The target is a HEAT repeat protein from Zetaproteobacteria, or possibly one domain of it.

Target sequence: MVEEFANDEERTLFLLETLLNKNESLQLRDSAATYLGHHDSDKALKSLIECACNDHEDARLLTACGDAIAEIWDRNKNFDIDVVLAQVAIPAQLEIRGWINSK

Starting antibody Fv, numbered sequentially along each chain: VH: EVQLVESGGGLVQPGGSLRLSCAASGFTLPDYSIHWVRQAPGKGLEWVAVISPGLDLTAYADSVKGRFTISADTSKNTAYLQMNSLRAEDTAVYYCARSGPSPSQREVYWGQGTLVTVSS VL: DIQMTQSPSSLSASVGDRVTITCRASQDIYDSLAWYQQKPGKAPKLLIYSADDLESGVPSRFSGSGSGTDFTLTISSLQPEDFATYYCQQTYDASWTFGQGTKVEIK

This is the structural model for those sequences.
Amino acid sequence: MVEEFANDEERTLFLLETLLNKNESLQLRDSAATYLGHHDSDKALKSLIECACNDHEDARLLTACGDAIAEIWDRNKNFDIDVVLAQVAIPAQLEIRGWINSK
Amino acid sequence: EVQLVESGGGLVQPGGSLRLSCAASGFTLPDYSIHWVRQAPGKGLEWVAVISPGLDLTAYADSVKGRFTISADTSKNTAYLQMNSLRAEDTAVYYCARSGPSPSQREVYWGQGTLVTVSS
Amino acid sequence: DIQMTQSPSSLSASVGDRVTITCRASQDIYDSLAWYQQKPGKAPKLLIYSADDLESGVPSRFSGSGSGTDFTLTISSLQPEDFATYYCQQTYDASWTFGQGTKVEIK
């Protein structure tokens, strides 16, 4: 990501657009999921969940979304992870459950 | 102290509607999830629906999909179950229950229930 | 849906008896299993969560065991206040499912 951003909100909007753009390369979308997981943004979390719920997405991207969701949840504990698990595609679900079981 | 108080139950004709309320106190609603669970007279427990108010995510049992809607008003710390197109088999005591946010906090707190009777 | 099969459906016992109730899940639910006690006209009361963790305020005569698909609730010495219906519940999936219940009656 060789982009100059005025603030964290602009960076987050760019990353979530990249994540949700099916025409972007898998490498860029995977990187976007990872970076979004490092920040506590409601928009980032909702975009990760949206992507993770699409079982037509590449399994590696779904796993990256699952990892990012789990990181956000572990830092904040301000939502019920079980409701997310009920919604997401299997690769994301397995990653999140792996996070919970490793604790 | 965590408390959940259900209200809005009553007698309704088949095809009618009711809205149940689950008033929560002792915790902030968005951090948790709220379930509705029902128990028909003399029968076991049946899960109905869940909401995560912080994520605006919901799920429903197949038996109620398209007829029931779970929602929450975080400003009132209250969850709701809108029940439409009611059938005789929807007759039950309806409980709300709180769960989450994490596996280590899987203690579930229950309300005392509100009775819904669907009868001609 | 994860099916929970509980047995027996009822049993008769005397005060002081050791009582066991079993619960089987249709798939691996790890330790995501809870046990409840319910008396007529009352909400379910949580006894055990995470298969073997005793809820605060629940007497130590109650214990849970098992993992994966097979779980057991044990009451080591039945007391008069323990005559009730007991339910298992899987908490692995947010779409909760419950066993059919076991009614424990006085002999």
């Amino acid at each position: 990501m060789v982009e100059e951003f005025a603030n964290d909100e602009e960076r987050t909007l760019f990353l979530l657009e990249t994540l949700l753009n099916k025409n972007e390369s898998l490498q860029l979308r995977d990187s976007a999921a990872t970076y979004l997981g490092h920040h506590d943004s409601d928009k980032a979390l909702k975009s990760l969940i949206e992507c993770a719920c699409n079982d037509h997405e590449d399994a590696r991207l779904l796993t990256a979304c699952g990892d990012a969701i789990a990181e956000i949840w572990d830092r904040n504990k301000n939502f019920d992870i079980d409701v997310v698990l009920a919604q997401v595609a299997i690769p994301a679900q397995l990653e999140i459950r792996g996070w919970i079981n490793s604790k | 102290e965590v408390q959940l108080v259900e209200s809005g139950g009553g007698l309704v004709q088949p095809g009618g509607s009711l809205r149940l309320s689950c008033a929560a106190s002792g915790f902030t609603l968005p951090d948790y999830s709220i379930h509705w669970v029902r128990q028909a007279p003399g029968k076991g427990l049946e899960w109905v629906a869940v909401i995560s108010p912080g994520l605006d995510l919901t799920a429903y049992a197949d038996s109620v999909k398209g007829r029931f809607t779970i929602s929450a008003d975080t400003s009132k710390n209250t969850a709701y179950l809108q029940m439409n197109s009611l059938r005789a088999e929807d007759t039950a005591v309806y409980y709300c229950a709180r769960s989450g946010p994490s596996p280590s906090q899987r203690e579930v707190y229950w309300g005392q229930g509100t009775l819904v009777t669907v009868s001609s | 849906d994860i099916q929970m099969t509980q047995s027996p459906s009822s049993l008769s016992a005397s005060v002081g008896d050791r009582v066991t109730i079993t619960c089987r899940a249709s798939q691996d639910i790890y330790d995501s299993l809870a046990w409840y006690q319910q008396k007529p006209g009352k909400a379910p009361k949580l006894l055990i969560y995470s298969a073997d963790d005793l809820e605060s305020g629940v007497p130590s005569r109650f214990s849970g065991s098992g993992s994966g698909t097979d779980f057991t609730l044990t009451i080591s010495s039945l007391q008069p206040e323990d005559f009730a219906t007991y339910y298992c519940q899987q908490t692995y999936d947010a779409s909760w499912t419950f066993g059919q219940g076991t009614k424990v009656e006085i002999k």

Every structure here is a prediction, and computation rather than measurement decides whether a mutation helps, hurts or leaves binding alone.

What does heavy-chain S52T do in CDR-H2?

Prediction: The mutant ranks level with the starting design, which remains the reference. Threonine rests against the target's Val83 just as serine does, so an extra methyl group seems to fit without adding much.

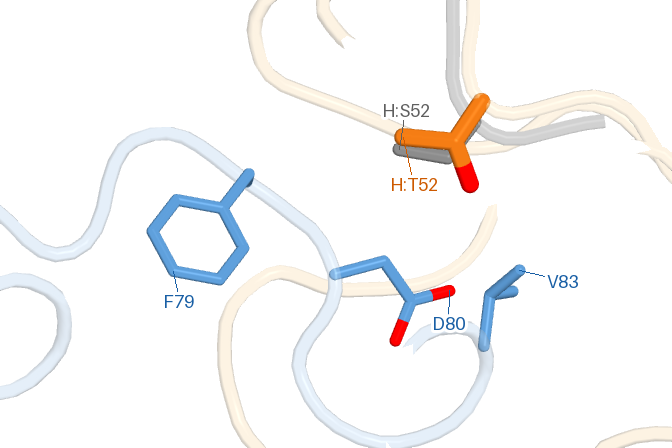
Heavy-chain S52T with target Phe79, Asp80 and Val83, showing the old side chain in gray, the new one in orange and the target in blue. In every panel, a dashed line is a polar contact in that particular model; some don't hold up in repeat predictions, and the text doesn't count them.

How does heavy-chain P103L fare in CDR-H3?

Prediction: Computed binding goes down. Proline nestles against the target's Trp73, Ile81 and Ile100, whereas leucine reaches only Ile100. Nearby, heavy-chain Pro101 loses its backbone hydrogen bond to target Ile81. The proline ring probably both fills this hydrophobic patch and holds the loop in shape.

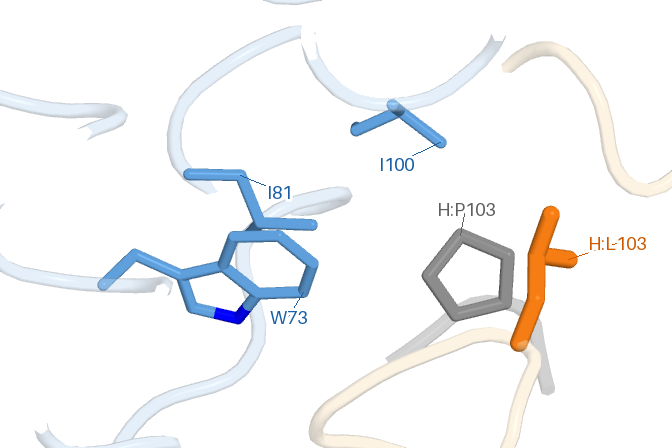
Heavy-chain P103L with target Trp73, Ile81 and Ile100.

What happens with light-chain Y92E in CDR-L3?

Prediction: It ranks lower. Tyrosine lies against the target's Arg97 and hydrogen-bonds to it, including through the backbone. Glutamate trades all of this for a salt bridge, and the charge pair apparently cannot make up the loss.

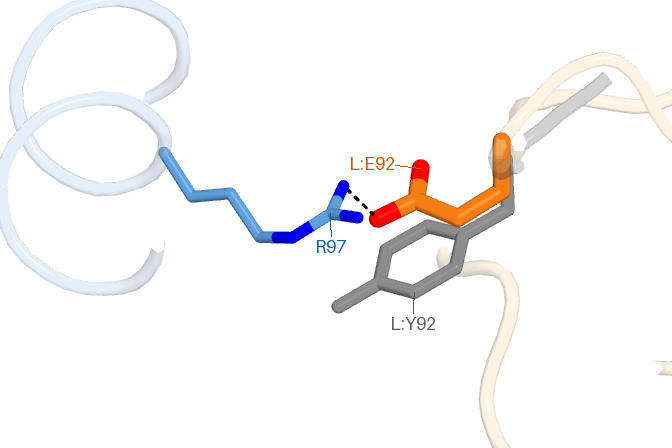
Light-chain Y92E with target Arg97.

What about heavy-chain S102D in CDR-H3?

Prediction: Computed binding goes up, and this mutant becomes the reference. Aspartate keeps serine's contact with the target's Trp73 and also reaches target Lys77, forming a salt bridge. That added charge pair is the likely benefit, even though heavy-chain Pro103 shifts from target Trp73 toward Asp82.

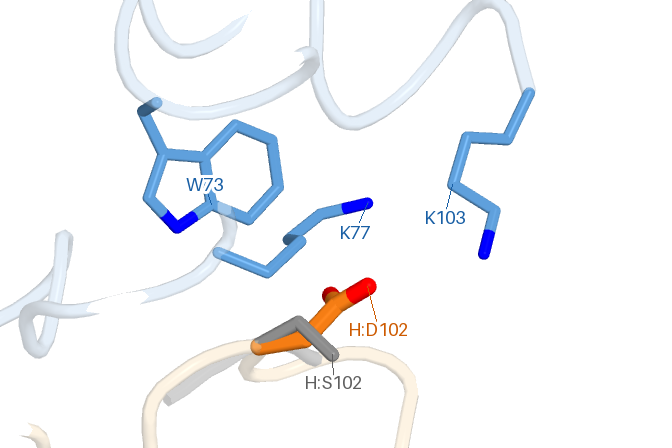
Heavy-chain S102D with target Trp73, Lys77 and Lys103.

Back in CDR-H2, what is the effect of heavy-chain S52L?

Prediction: The mutant ranks below the reference. Leucine touches the target's Asp80 as well as Val83, but heavy-chain contacts break elsewhere: Asp31 with target Asn78, the Pro101 backbone with target Ile81, and Asp102 with target Lys77. A site that accepts serine or threonine may be too tight for leucine.

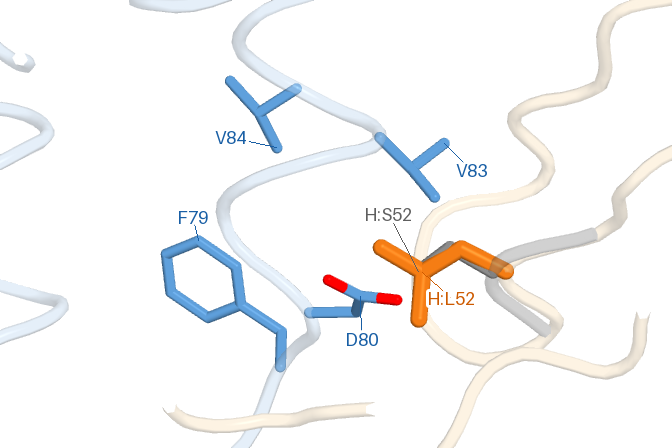
Heavy-chain S52L with target Phe79, Asp80, Val83 and Val84.

How does heavy-chain D31G play out in CDR-H1?

Prediction: Computed binding holds steady, and the reference keeps Asp31. Aspartate leans on the target's Asn78, while glycine only grazes the Asn78 to Asp80 stretch. The side-chain contact seems to be worth little.

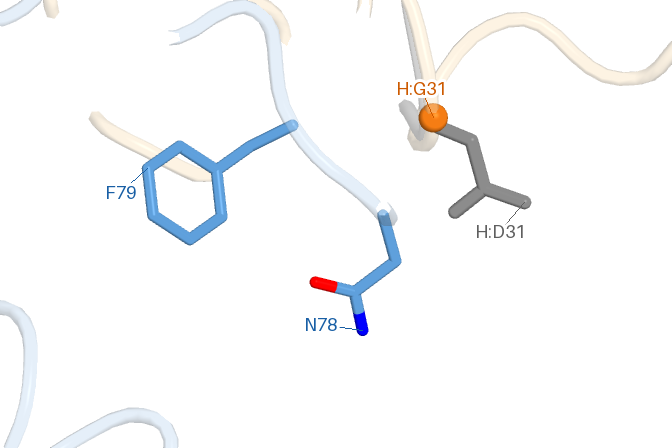
Heavy-chain D31G with target Asn78 and Phe79.

What comes of heavy-chain G100L in CDR-H3?

Prediction: This one ranks lower. Like glycine, leucine hardly meets the target's Asp80. Light-chain Asp93 picks up a salt bridge with target Arg97, but heavy-chain Asp102 loses its own with target Lys77. The loop may need glycine's small size or backbone freedom to position its neighbors.

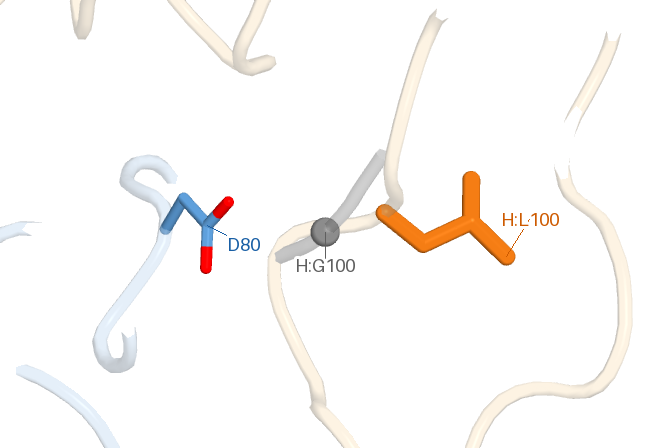
Heavy-chain G100L with target Asp80.

And heavy-chain H35K, in CDR-H1?

Prediction: Computed binding falls. Histidine only brushes the target's Asp80, and lysine forms a salt bridge with target Asp82, so the contacts do not explain the drop. One possibility is the cost of burying a charge at this usually sheltered antibody position.

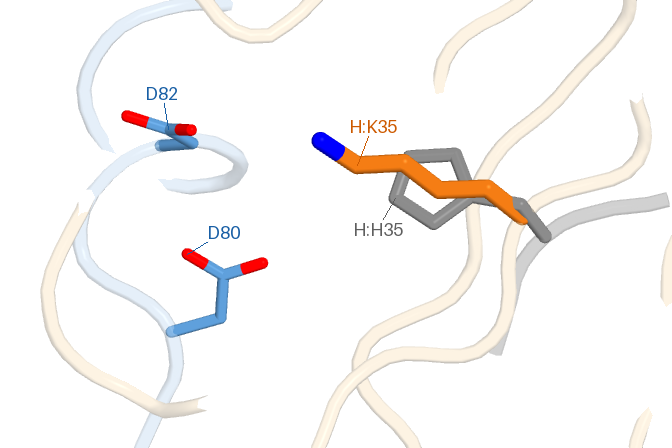
Heavy-chain H35K with target Asp80 and Asp82.

What does heavy-chain S104R do in CDR-H3?

Prediction: The mutant ranks higher and takes over as the reference, carrying S102D with it. Serine has no lasting contact with the target. Arginine stretches along target Trp73 and Ile100 and forms a salt bridge with Asp74, while heavy-chain Pro103 returns to Trp73. A long side chain with a charged tip suits a hydrophobic patch with an acid beside it, apparently enough to outweigh the nearby positive charge of target Lys77.

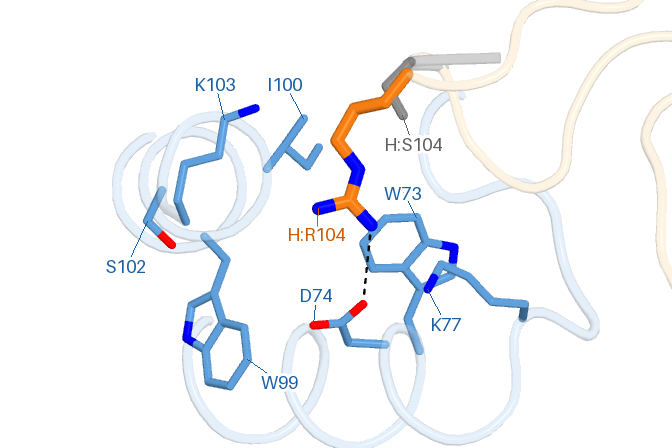
Heavy-chain S104R with target residues including Trp73, Asp74, Lys77 and Ile100.

How does the design respond to heavy-chain L55F in CDR-H2?

Prediction: Computed binding goes down sharply. Leucine sits against the target's Leu45, Ile49 and Phe79. Phenylalanine keeps those partners and adds Lys46, so lost contacts are not the explanation. The rigid ring may simply fit this hydrophobic surface less well.

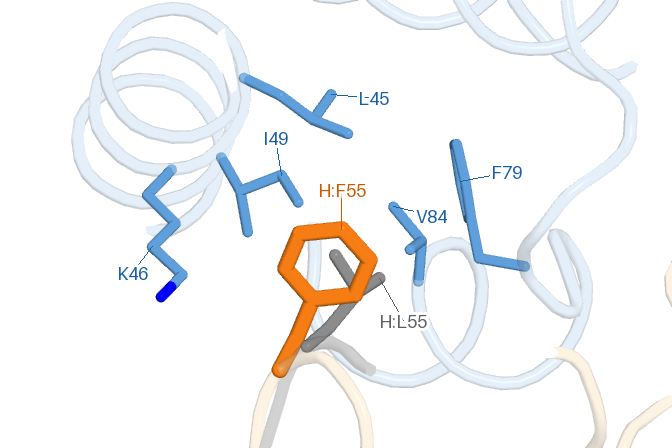
Heavy-chain L55F with target Leu45, Lys46, Ile49, Phe79 and Val84.

What about light-chain Y30H in CDR-L1?

Prediction: The ranking is essentially unchanged, and Tyr30 stays. Tyrosine has no consistent partner on the target and histidine merely skims target Asn101, as might be expected at the fringe of an interface.

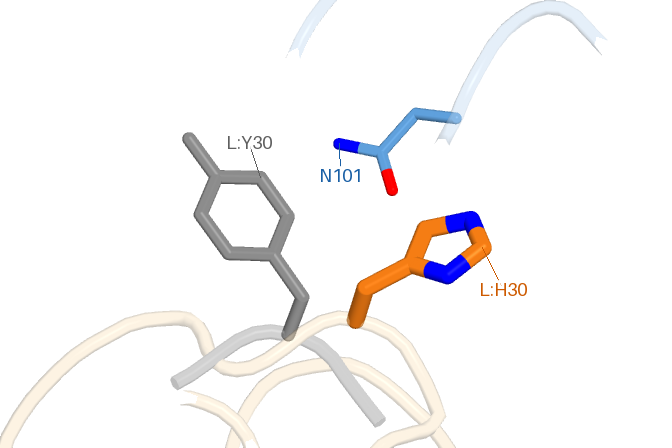
Light-chain Y30H with target Asn101.

How does heavy-chain S52L behave with Arg104 now in the heavy chain?

Prediction: Again it ranks lower. Leucine extends beyond serine's contact with the target's Val83 to Phe79 and Asp80, and heavy-chain Asp102 once more loses target Lys77. The same loss in both backgrounds suggests that bulk here displaces the binder.

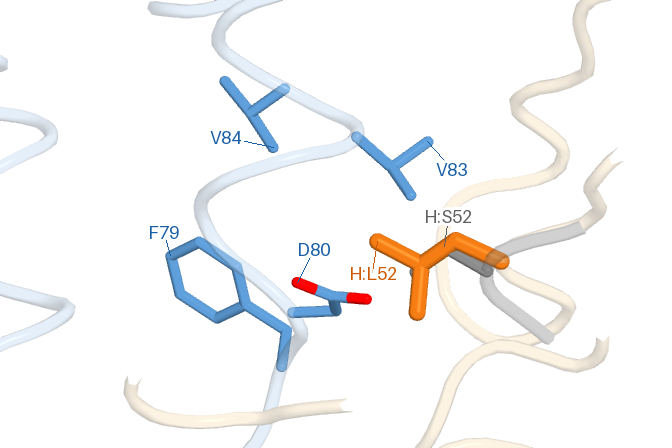
Heavy-chain S52L with target Phe79, Asp80, Val83 and Val84.

What follows from light-chain A94L in CDR-L3?

Prediction: The mutant ranks far below the reference. Alanine tucks against the target's Asp82 and Val83, and leucine keeps only Val83. The heavy chain is affected too: Leu55 leaves target Ile49, and Asp102 and Arg104 lose their salt bridges to target Lys77 and Asp74. The larger side chain probably acts as a wedge that shifts the whole pose.

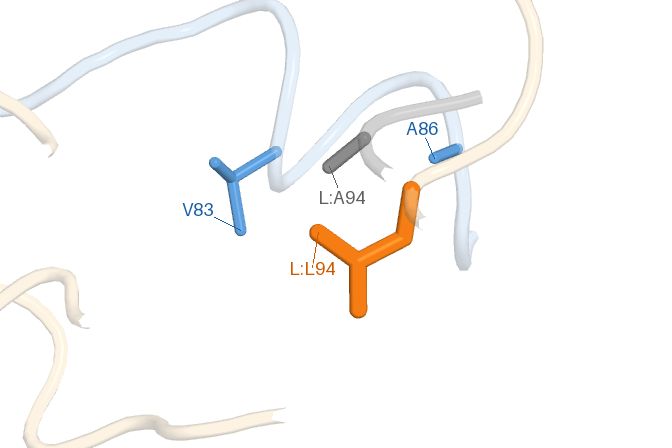
Light-chain A94L with target Val83 and Ala86, the old binder overlaid on the new pose.

Where does heavy-chain D31Y land?

Prediction: Computed binding decreases. Tyrosine meets the target's Asn78 as aspartate does, and heavy-chain Arg104 gains a hydrogen bond to the backbone of target Ile100, so the contacts offer no clear reason. Since glycine is tolerated, the ring's bulk is a likelier cause than the missing charge.

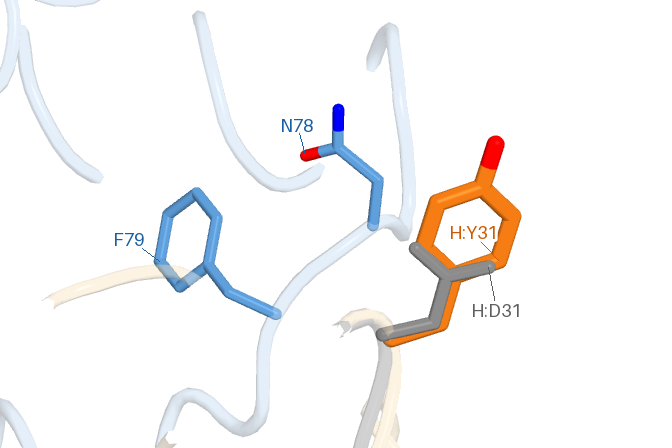
Heavy-chain D31Y with target Asn78 and Phe79.

What is the effect of heavy-chain S99H in CDR-H3?

Prediction: It ranks much lower. In the current reference, serine is only just in touch with the target's Asp80, and histidine makes a hydrogen bond to it. Further along the loop, however, Pro101 loses its backbone bond to target Ile81, Asp102 its salt bridge to target Lys77, and Arg104 its contact with target Trp73. Making room for histidine seems to pull CDR-H3 out of place.

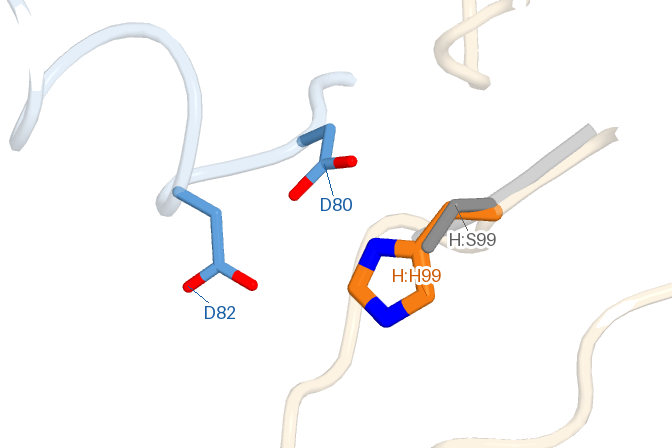
Heavy-chain S99H with target Asp80 and Asp82.

How does light-chain Y92F compare?

Prediction: Computed binding is about the same, so the reference stands. Phenylalanine preserves the packing and the backbone hydrogen bond with the target's Arg97, giving up only the side-chain hydrogen bond. Tyrosine's hydroxyl appears dispensable.

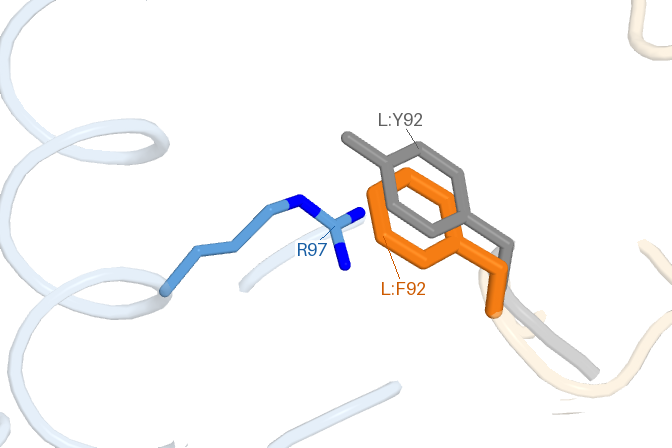
Light-chain Y92F with target Arg97.

And light-chain Y92T?

Prediction: Computed binding goes up, making this the new reference. Of tyrosine's contacts with the target's Arg97, threonine keeps just the backbone hydrogen bond. Its neighbors gain, though: light-chain Asp93 now rests on target Leu85 and Ala86, and light-chain Ala94 forms a backbone-to-backbone hydrogen bond with target Asp82. The smaller residue probably lets CDR-L3 settle closer while retaining the backbone bond that glutamate loses.

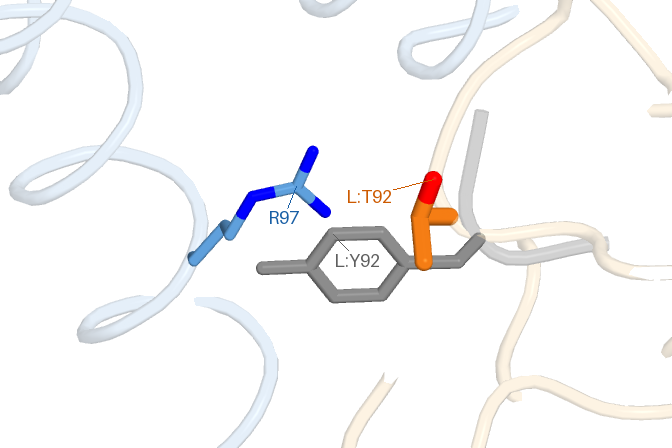
Light-chain Y92T with target Arg97.

The best design overall combines heavy-chain S102D and S104R with light-chain Y92T. It ranks far higher than the starting design, and its interface is predicted with confidence.

Final sequence: VH: EVQLVESGGGLVQPGGSLRLSCAASGFTLPDYSIHWVRQAPGKGLEWVAVISPGLDLTAYADSVKGRFTISADTSKNTAYLQMNSLRAEDTAVYYCARSGPDPRQREVYWGQGTLVTVSS VL: DIQMTQSPSSLSASVGDRVTITCRASQDIYDSLAWYQQKPGKAPKLLIYSADDLESGVPSRFSGSGSGTDFTLTISSLQPEDFATYYCQQTTDASWTFGQGTKVEIK

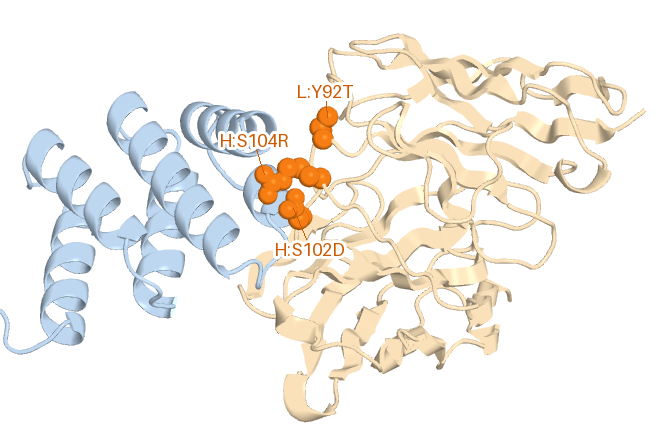
The final complex, with the target in pale blue, the binder in pale orange and the side chains that differ from the start as orange spheres.

The predictions favor a binder whose CDR-H3 carries much of the interface. In the heavy chain, that means Pro101 bonded through its backbone to target Trp73 and Ile81, an acid at 102 for target Lys77, and proline at 103 against target Trp73, Ile81 and Ile100. Beside them, a long, positive side chain at 104 reaches target Asp74. Leucine at heavy-chain 55 covers target Leu45, Ile49 and Phe79. Heavy-chain Ser33, Thr58 and Arg106 make polar contacts with target Asp80, Gln87 and Asp82, respectively, though none of these binder positions is varied here.

In the light chain, the predictions favor threonine at 92, with its backbone bonded to target Arg97, and a small alanine at 94, close to target Asp82 and Val83.

The main thing to avoid is extra bulk at heavy-chain 31, 52, 55, 99 and 100 or light-chain 94, which often costs contacts some distance away. Nor is a new salt bridge enough by itself, as lysine at heavy-chain 35 and glutamate at light-chain 92 show. The charges that raise computed binding sit on CDR-H3, where they add packing as well as pairing with an opposite charge on the target.